# Meeting an exposed strand on a TonB domain protein

How does a small protein grip a surface that offers backbone hydrogen bonds, greasy side chains and charges side by side? Polar groups need partners to replace the water they lose, while nonpolar groups need a close fit. That is the problem posed by this site on a putative bacterial TonB domain protein.

Target sequence: MKATLLLGALCALTGCSQQTHSVHLTSLPLSDLKEVNAQWSPLTRMESRYPKEAILAGQTGCSSLEYVINPAGRAEQIRVLDSSDPQFSDAAIAVLQQWQWQATPTNSQHIPVKSRTRFEFCIEHNGQPCDTSELELRCQGEDVVRSTGLIYTQV

The starting binder, 93 residues long: QKKKRYFFPESSARLKKFLKKAAEAKGQPFDASSFEKLASLSKKERMERIADILSGLGFKVTITLLEDGEIVIEVEDDGNNPDAEAILVVDDD

Co-folded model of the target and the binder:
């Protein structure tokens, strides 16, 4: 009896371990407005467009957004913290995506910062200034940008 | 209460026609030279003046400035002013 040796190559293809590194998108600590301004200077900073349906309804509101100013001087990782109505947070997000910053001389390495902005939407009735006191209670943030609608009512 | 909304581009031609018809509905003369002076005002001052014109005729109005520069005039009908109802049926060009 002749024994024949068979050499089989066994390839175990199971169990390829991918090392998944759980990068918590560690929220950068929120910088206060003075820290943000020390590192990033606004280049383009306009108010939101007042939503058409809101102004026609005489509706005021606010939204607070939290975001990172990235090394390119653009907002990213945008989160809605507060919103009195989706139309206001949508308008605030749309304009925030158009904002631009320039790194200051003290931030030559373009270090990103987390910032927070309160977008206020209020109406001047008959030329009277807006009262925003309730908006400040409703939506948080030191950095404030206001869109003002104009309505005149004569009775 | 019934409300009617009228949309006017910043161009004054349709707005002039609307204001003229409003004066006629109240049996009042229309001062065309006063209207032409509106074009020299700021947007805020122009809205105030239009509101004053219409309220001086006895209409209850709300004027809203849209972001695209359109002016919206909303006229309230309280049911006790047939002349106000006549203006609410004005056909726009």

All structures and binding outcomes here come from computer prediction, not from experiment.

The binder's second strand pairs with the target's strand around Leu150 to Gln154, and its third helix lies over the same stretch. Nearby, a target helix presents Lys52, Ile55 and Leu56. Every change is made in the binder, and each variant is compared with the baseline, the best design so far.

## Where helix and strand meet the target

Problem: Glu48, in the binder's third helix, rests against target Tyr152. Does changing Glu48 to Lys improve predicted binding?

Solution: Yes, and Lys48 joins the baseline. It touches the same tyrosine, so the contacts alone don't explain the gain. Shedding a negative charge beside the electron-rich ring may help.

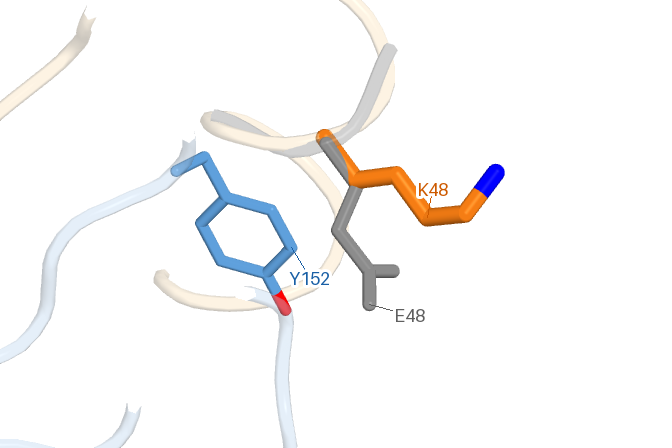
Glu48 to Lys beside target Tyr152, with the old side chain gray, the new one orange and target residues blue. Here and below, any dashes link polar atoms that lie close in one sampled model; the description keeps to bonds found in a majority of the models.

Problem: Leu66, on the binder's second strand, lies against target Lys52 and Leu56. Judge the Leu66 to Asp variant: does predicted binding drop?

Solution: Yes, sharply, and no reliable bound arrangement emerges. Aspartate might seem a partner for lysine, but it probably cannot replace leucine's nonpolar contact with the lysine's carbon chain and target Leu56.

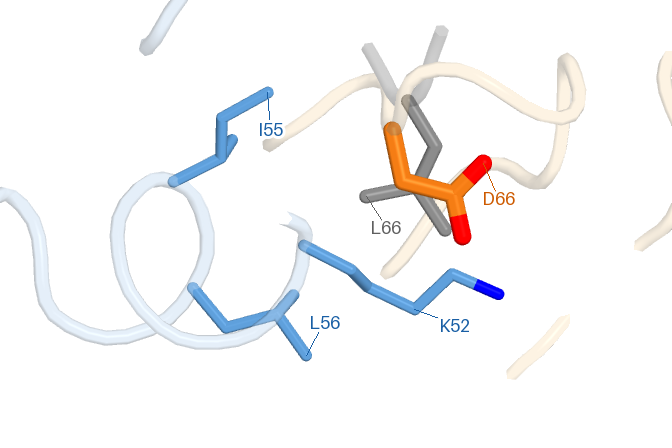
Leu66 to Asp, with target Lys52, Ile55 and Leu56.

Problem: Binder Leu65 packs against target Leu150 and pairs with its backbone. In the following loop, Glu67 touches target Arg49 and Tyr50, hydrogen-bonding to the latter's backbone. Would you expect Leu65 to Trp with Glu67 to Leu to destabilise the complex?

Solution: Yes, it is likely destabilised severely, with no trustworthy placement of the binder. Tryptophan may crowd the paired strands, though either change could be responsible.

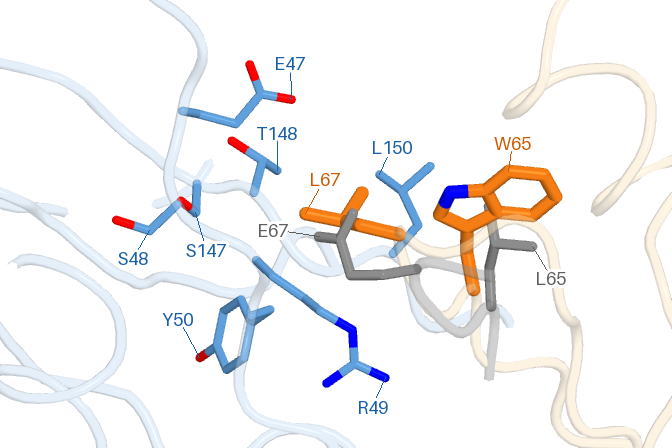
Leu65 to Trp and Glu67 to Leu, with target residues including Arg49, Tyr50 and Leu150.

Problem: Met47, in the binder's third helix, covers target Leu150 and Tyr152. Does Met47 to Ala improve predicted binding?

Solution: No, it makes it worse. Alanine still touches the tyrosine but loses target Leu150, and binder Glu67 loses its hydrogen bond to target Tyr50. A methyl group seems too short to span this nonpolar patch.

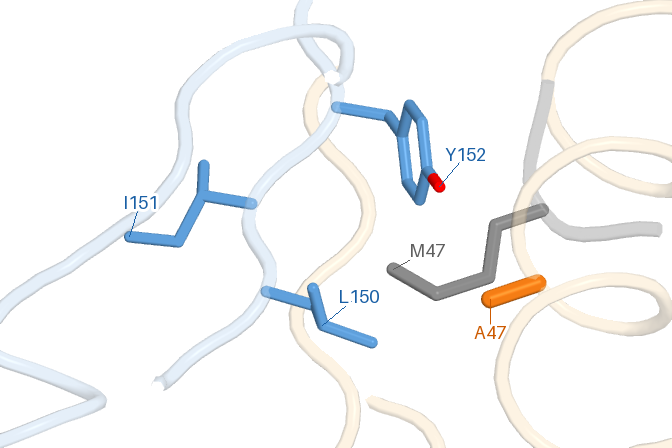
Met47 to Ala, with target Leu150, Ile151 and Tyr152.

Problem: Binder Thr64 sits on the second strand against target Ile55, Leu56 and Ile151, while Ala84, in the fourth helix, has no lasting target contact. Judge Thr64 to Ile with Ala84 to Ile: does predicted binding drop?

Solution: No, it climbs, and both changes enter the baseline. Ile64 keeps the same neighbours and Ile84 stays off the interface. Binder Arg5 now packs against target Leu56, and binder Met47 against target Ile151. Isoleucine plausibly suits this greasy cluster while keeping threonine's strand-friendly branching, but the credit cannot be divided.

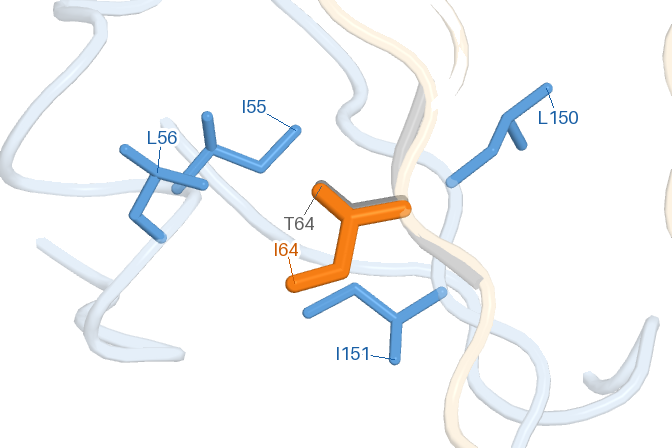
Thr64 to Ile, with target Ile55, Leu56, Leu150 and Ile151.

Problem: Binder Lys48 rests on target Tyr152, and the loop residue Phe59 only grazes target Gln154. Would you expect Lys48 to Trp with Phe59 to Leu to destabilise the complex?

Solution: Yes, it is likely destabilised. Trp48 still meets the tyrosine, while Leu59 makes no consistent target contact. The large ring may fit poorly, or the binder's fold may miss its phenylalanine.

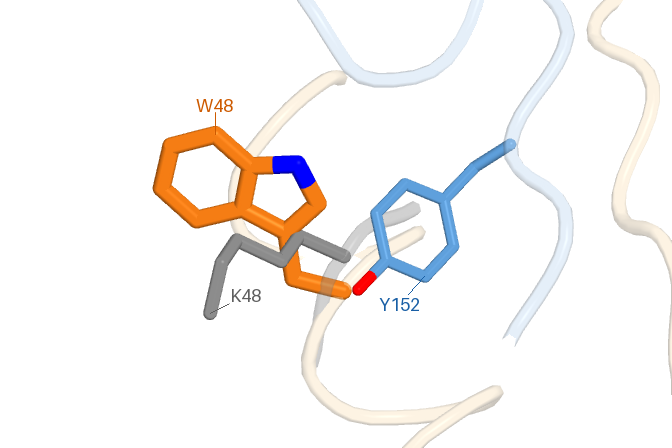
Lys48 to Trp beside target Tyr152.

## The flanking loop and the rim

Problem: Ala51, in the binder's third helix, touches target Tyr152, and binder Glu67 meets target Arg49 and Tyr50. Does Ala51 to Val with Glu67 to Pro improve predicted binding?

Solution: No, it weakens it. Val51 adds contact with target Gln154. Pro67 keeps its neighbours but loses the hydrogen bond to target Tyr50, and binder Met47 leaves target Ile151. Proline may constrain the loop awkwardly, although valine is also a poor helix former.

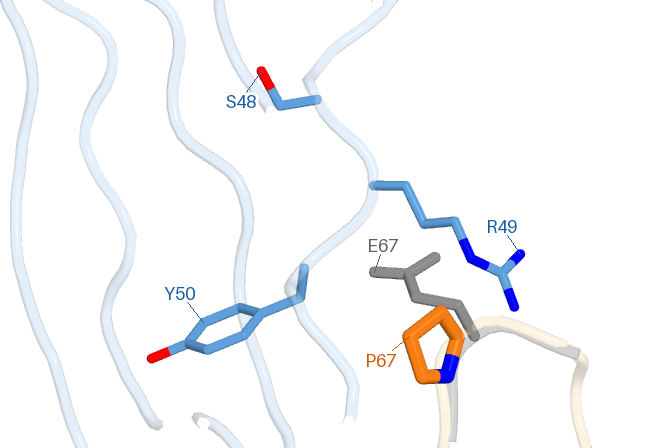
Glu67 to Pro, with target Ser48, Arg49 and Tyr50.

Problem: Ile87, in the binder's fourth helix, has no regular contact with the target. Judge Ile87 to Leu: does predicted binding drop?

Solution: No, it holds steady, and the baseline stands. Leucine also stays clear of the target, as expected for a mild swap away from the interface. Binder Met47 loses touch with target Ile151 at no evident cost.

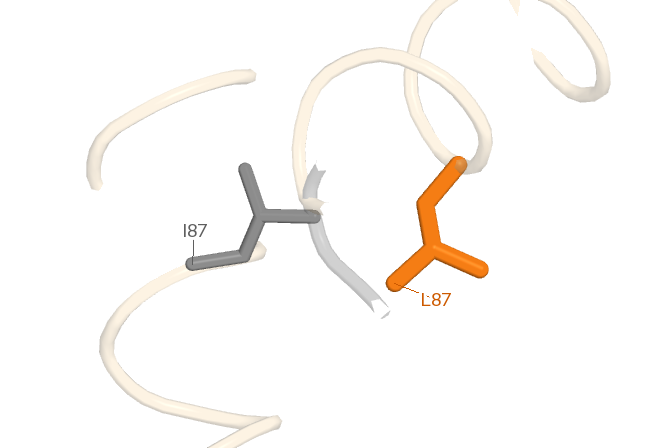
Ile87 to Leu, with the old binder laid onto the new pose and no target residue near enough to draw.

Problem: Ser55, in the binder's third helix, leans on target Gln154. Would you expect Ser55 to Ala to destabilise the complex?

Solution: No, stability likely stays the same, so serine remains. Alanine makes the same contact, suggesting that the hydroxyl contributes little.

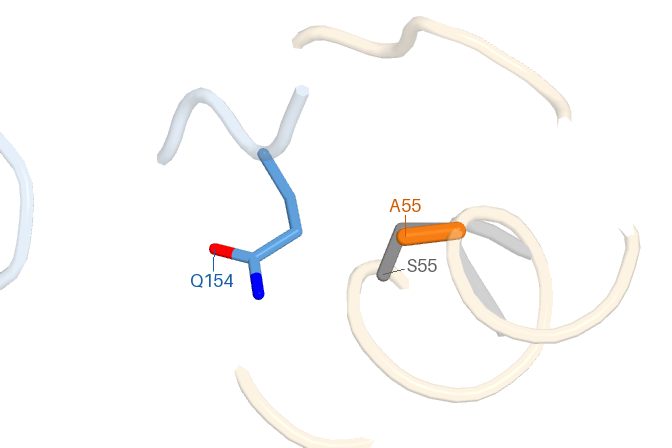
Ser55 to Ala beside target Gln154.

Problem: Lys44, in the binder's third helix, forms a salt bridge with target Glu124 and touches target Leu150. Binder Ile64 meets target Ile55, Leu56 and Ile151. Does Lys44 to Tyr with Ile64 to Arg improve predicted binding?

Solution: No, it's roughly neutral, and neither change is kept. Tyr44 gives up the salt bridge, hydrogen-bonds to the backbone of target Asn126, and packs against that residue, Gly127 and Tyr152. Arg64 retains isoleucine's neighbours and hydrogen-bonds to the backbone of target Ile55 and Leu56, while binder Leu66 gains target Ile55. The new interactions may simply offset the losses.

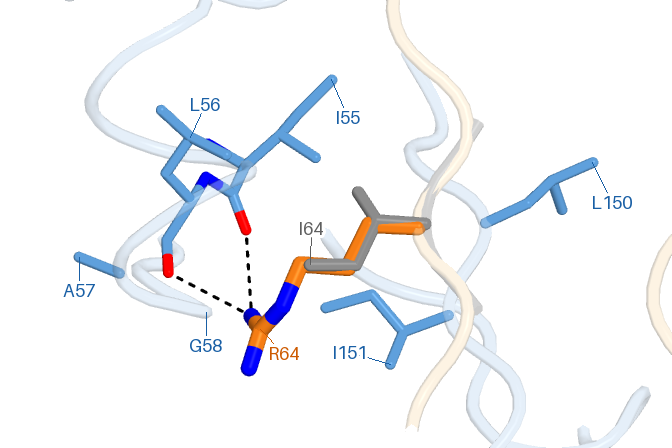
Ile64 to Arg, with target residues including Ile55, Leu56 and Ile151.

Problem: Binder Gln28 sits in a loop with no stable target contact, and Val72, on the third strand, touches target Leu56. Judge Gln28 to Leu with Val72 to Ala: does predicted binding drop?

Solution: No, it holds steady, leaving the baseline as it is. Leu28 stays off the interface and Ala72 only brushes the leucine. Binder Asp68 gains a salt bridge with target Arg49, while binder Glu67 stops packing against target Tyr50. Valine's contact appears minor, or is compensated.

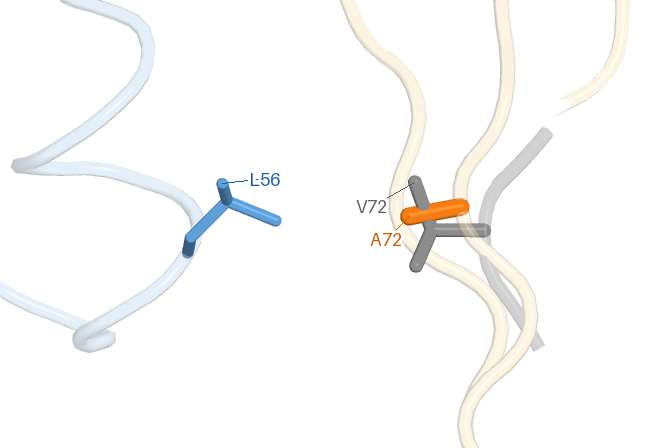
Val72 to Ala beside target Leu56.

Problem: Binder Ala51 touches target Tyr152, and binder Glu67 contacts target Arg49 and hydrogen-bonds to the backbone of target Tyr50. Would you expect Ala51 to Leu with Glu67 to Ala to destabilise the complex?

Solution: No, it is likely stabilised, and both changes join the baseline. Leu51 reaches target Tyr152 and Thr153, while Ala67 keeps only target Arg49. Binder Thr62 gains packing against target Thr153, and binder Met47 loses target Ile151. Leucine may fill space over the strand, though its effect is not isolated. The hydrogen bond to target Tyr50 appears dispensable, so its loss alone probably doesn't explain the proline variant.

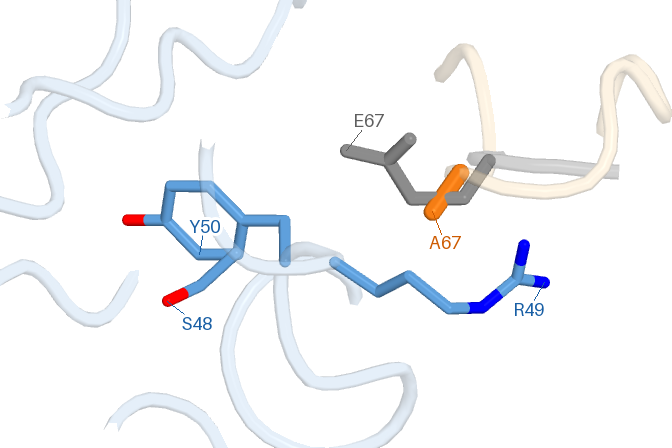
Glu67 to Ala, with target Ser48, Arg49 and Tyr50.

## Along the paired strands

Problem: Ile63, on the binder's second strand, pairs backbone to backbone with target Tyr152. Does Ile63 to Asp improve predicted binding?

Solution: No, it makes it much worse, and the model finds no convincing complex. Even a backbone contact can depend on the side chain. Isoleucine favors strands and probably anchors this one in the binder's core, a job ill suited to charged aspartate.

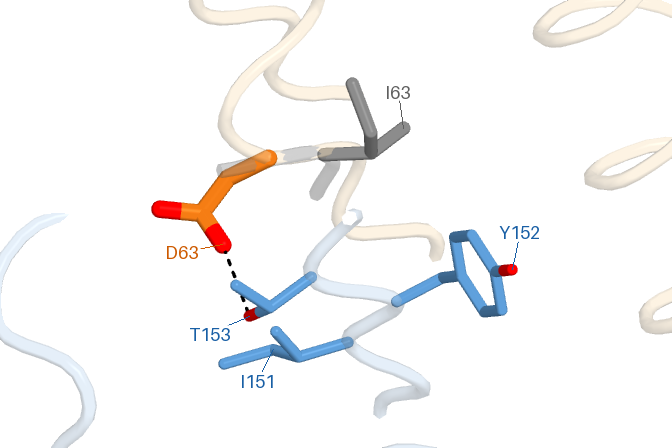
Ile63 to Asp, with target Ile151, Tyr152 and Thr153.

Problem: Binder Leu51 covers target Tyr152 and Thr153, and Val61, on the second strand, makes backbone hydrogen bonds to target Thr153 and Gln154. Judge Leu51 to Val with Val61 to Ile: does predicted binding drop?

Solution: No, it holds steady, and the baseline stays. Val51 touches only the tyrosine, which binder Lys48 no longer contacts. Ile61 pairs with target Gln154 and packs against target Val155, perhaps compensating. Valine's acceptability at binder position 51 here makes Pro67 the likelier culprit earlier.

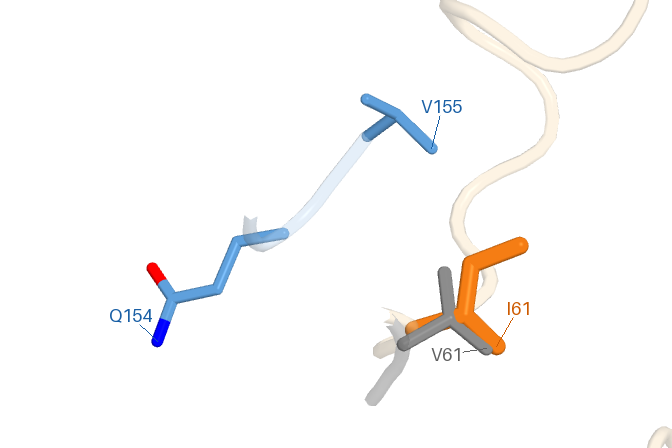
Val61 to Ile, with target Gln154 and Val155.

Problem: Binder Met47 covers target Leu150 and Tyr152, and binder Lys48 also touches that tyrosine. Would you expect Met47 to Leu with Lys48 to Pro to destabilise the complex?

Solution: No, stability likely stays the same, and neither change is adopted. Both residues keep their contacts. Leucine seems to supply the bulk that alanine lacked. Proline's acceptance is surprising in a helix, and hints that the earlier gain at binder position 48 came more from removing glutamate than from adding lysine.

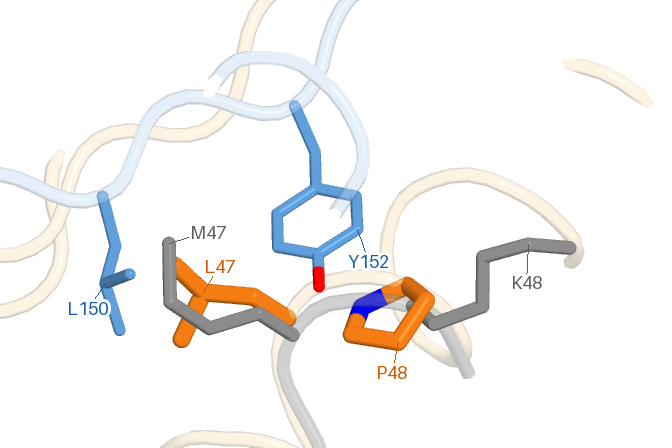
Met47 to Leu and Lys48 to Pro, with target Leu150 and Tyr152.

Problem: On the binder's second strand, Lys60 skims target Gln154, and Leu66 lies against target Lys52 and Leu56. Does Lys60 to Arg with Leu66 to Met improve predicted binding?

Solution: No, it makes it far worse. Arg60 still only skims the glutamine, and Met66 keeps leucine's neighbours while adding target Ile55. These contacts don't explain the fall. Leucine's shape may matter, but the arginine cannot be ruled out.

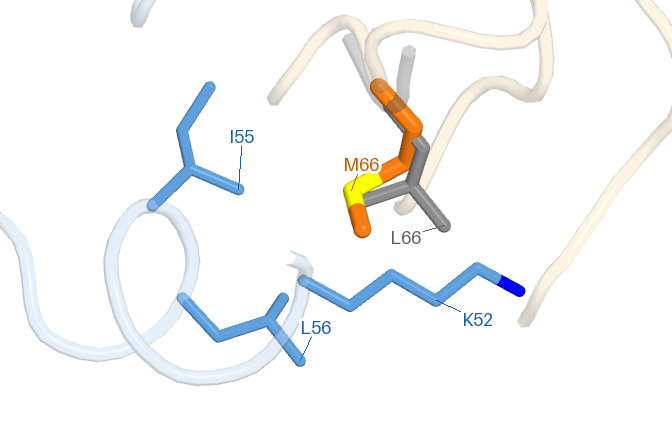
Leu66 to Met, with target Lys52, Ile55 and Leu56.

Problem: Binder Lys44 bridges to target Glu124 and touches target Leu150, while binder Ile63 pairs with target Tyr152. Judge Lys44 to Arg with Ile63 to Ala: does predicted binding drop?

Solution: Yes, steeply. Arg44 preserves lysine's contacts, but Ala63 loses the backbone pairing and hardly reaches target Tyr152 and Thr153. The binder shifts: its Leu51 and Thr62 let go of target Thr153, its Leu65 meets target Ile55, and its Asp68 approaches the like-charged target Glu47. Given the aspartate result, losing Ile63 is the likelier cause.

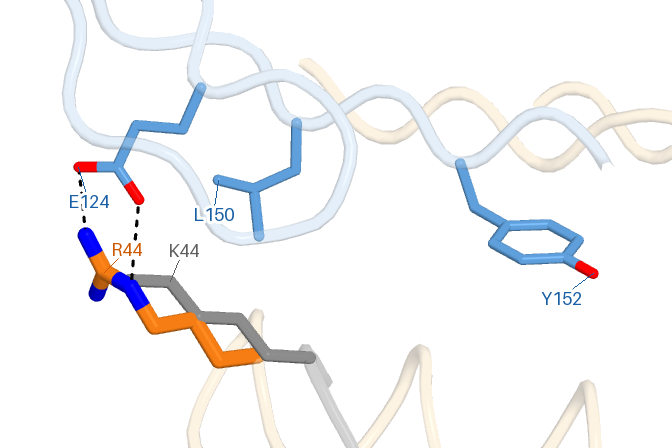
Lys44 to Arg, with target Glu124, Leu150 and Tyr152.

## The whole interface

The best design carries Glu48 to Lys, Ala51 to Leu, Thr64 to Ile, Glu67 to Ala and Ala84 to Ile. It is predicted to bind far better than the start, with a confidently modelled interface.

Final sequence: QKKKRYFFPESSARLKKFLKKAAEAKGQPFDASSFEKLASLSKKERMKRILDILSGLGFKVTIILLADGEIVIEVEDDGNNPDIEAILVVDDD

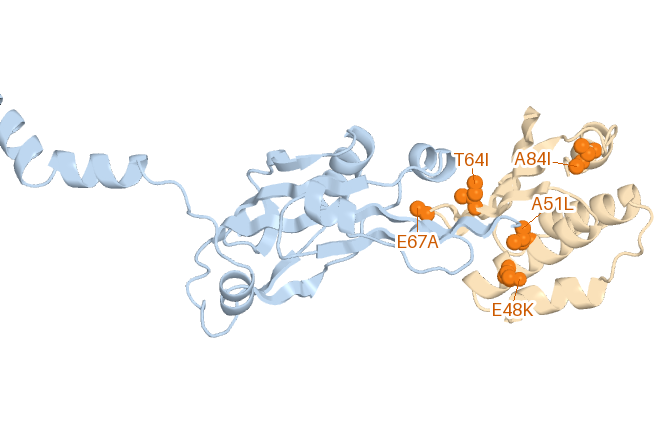
The final complex, with the target pale blue, the binder pale orange and side chains that differ from the start as orange spheres.

The predictions favor a binder that pairs with the target's strand from Leu150 to Gln154 through its own residues 61, 63 and 65. They favor keeping Ile63, Leu65 and Leu66 in the binder, with Ile64 facing target Ile55, Leu56 and Ile151, although arginine is tolerated there alongside Tyr44.

Over target Leu150 and Tyr152, the binder's helix does best with a sizeable nonpolar side chain at 47, lysine rather than glutamate at 48, and leucine at 51, the last adopted together with alanine at 67. Binder positions 44, 55 and 72 look more forgiving.

The clearest things to avoid are aspartate at binder positions 63 and 66 and alanine at 47. Ala63, Trp65, Met66, Pro67 and Trp48 also deserve caution, though each fares poorly only in company with another change.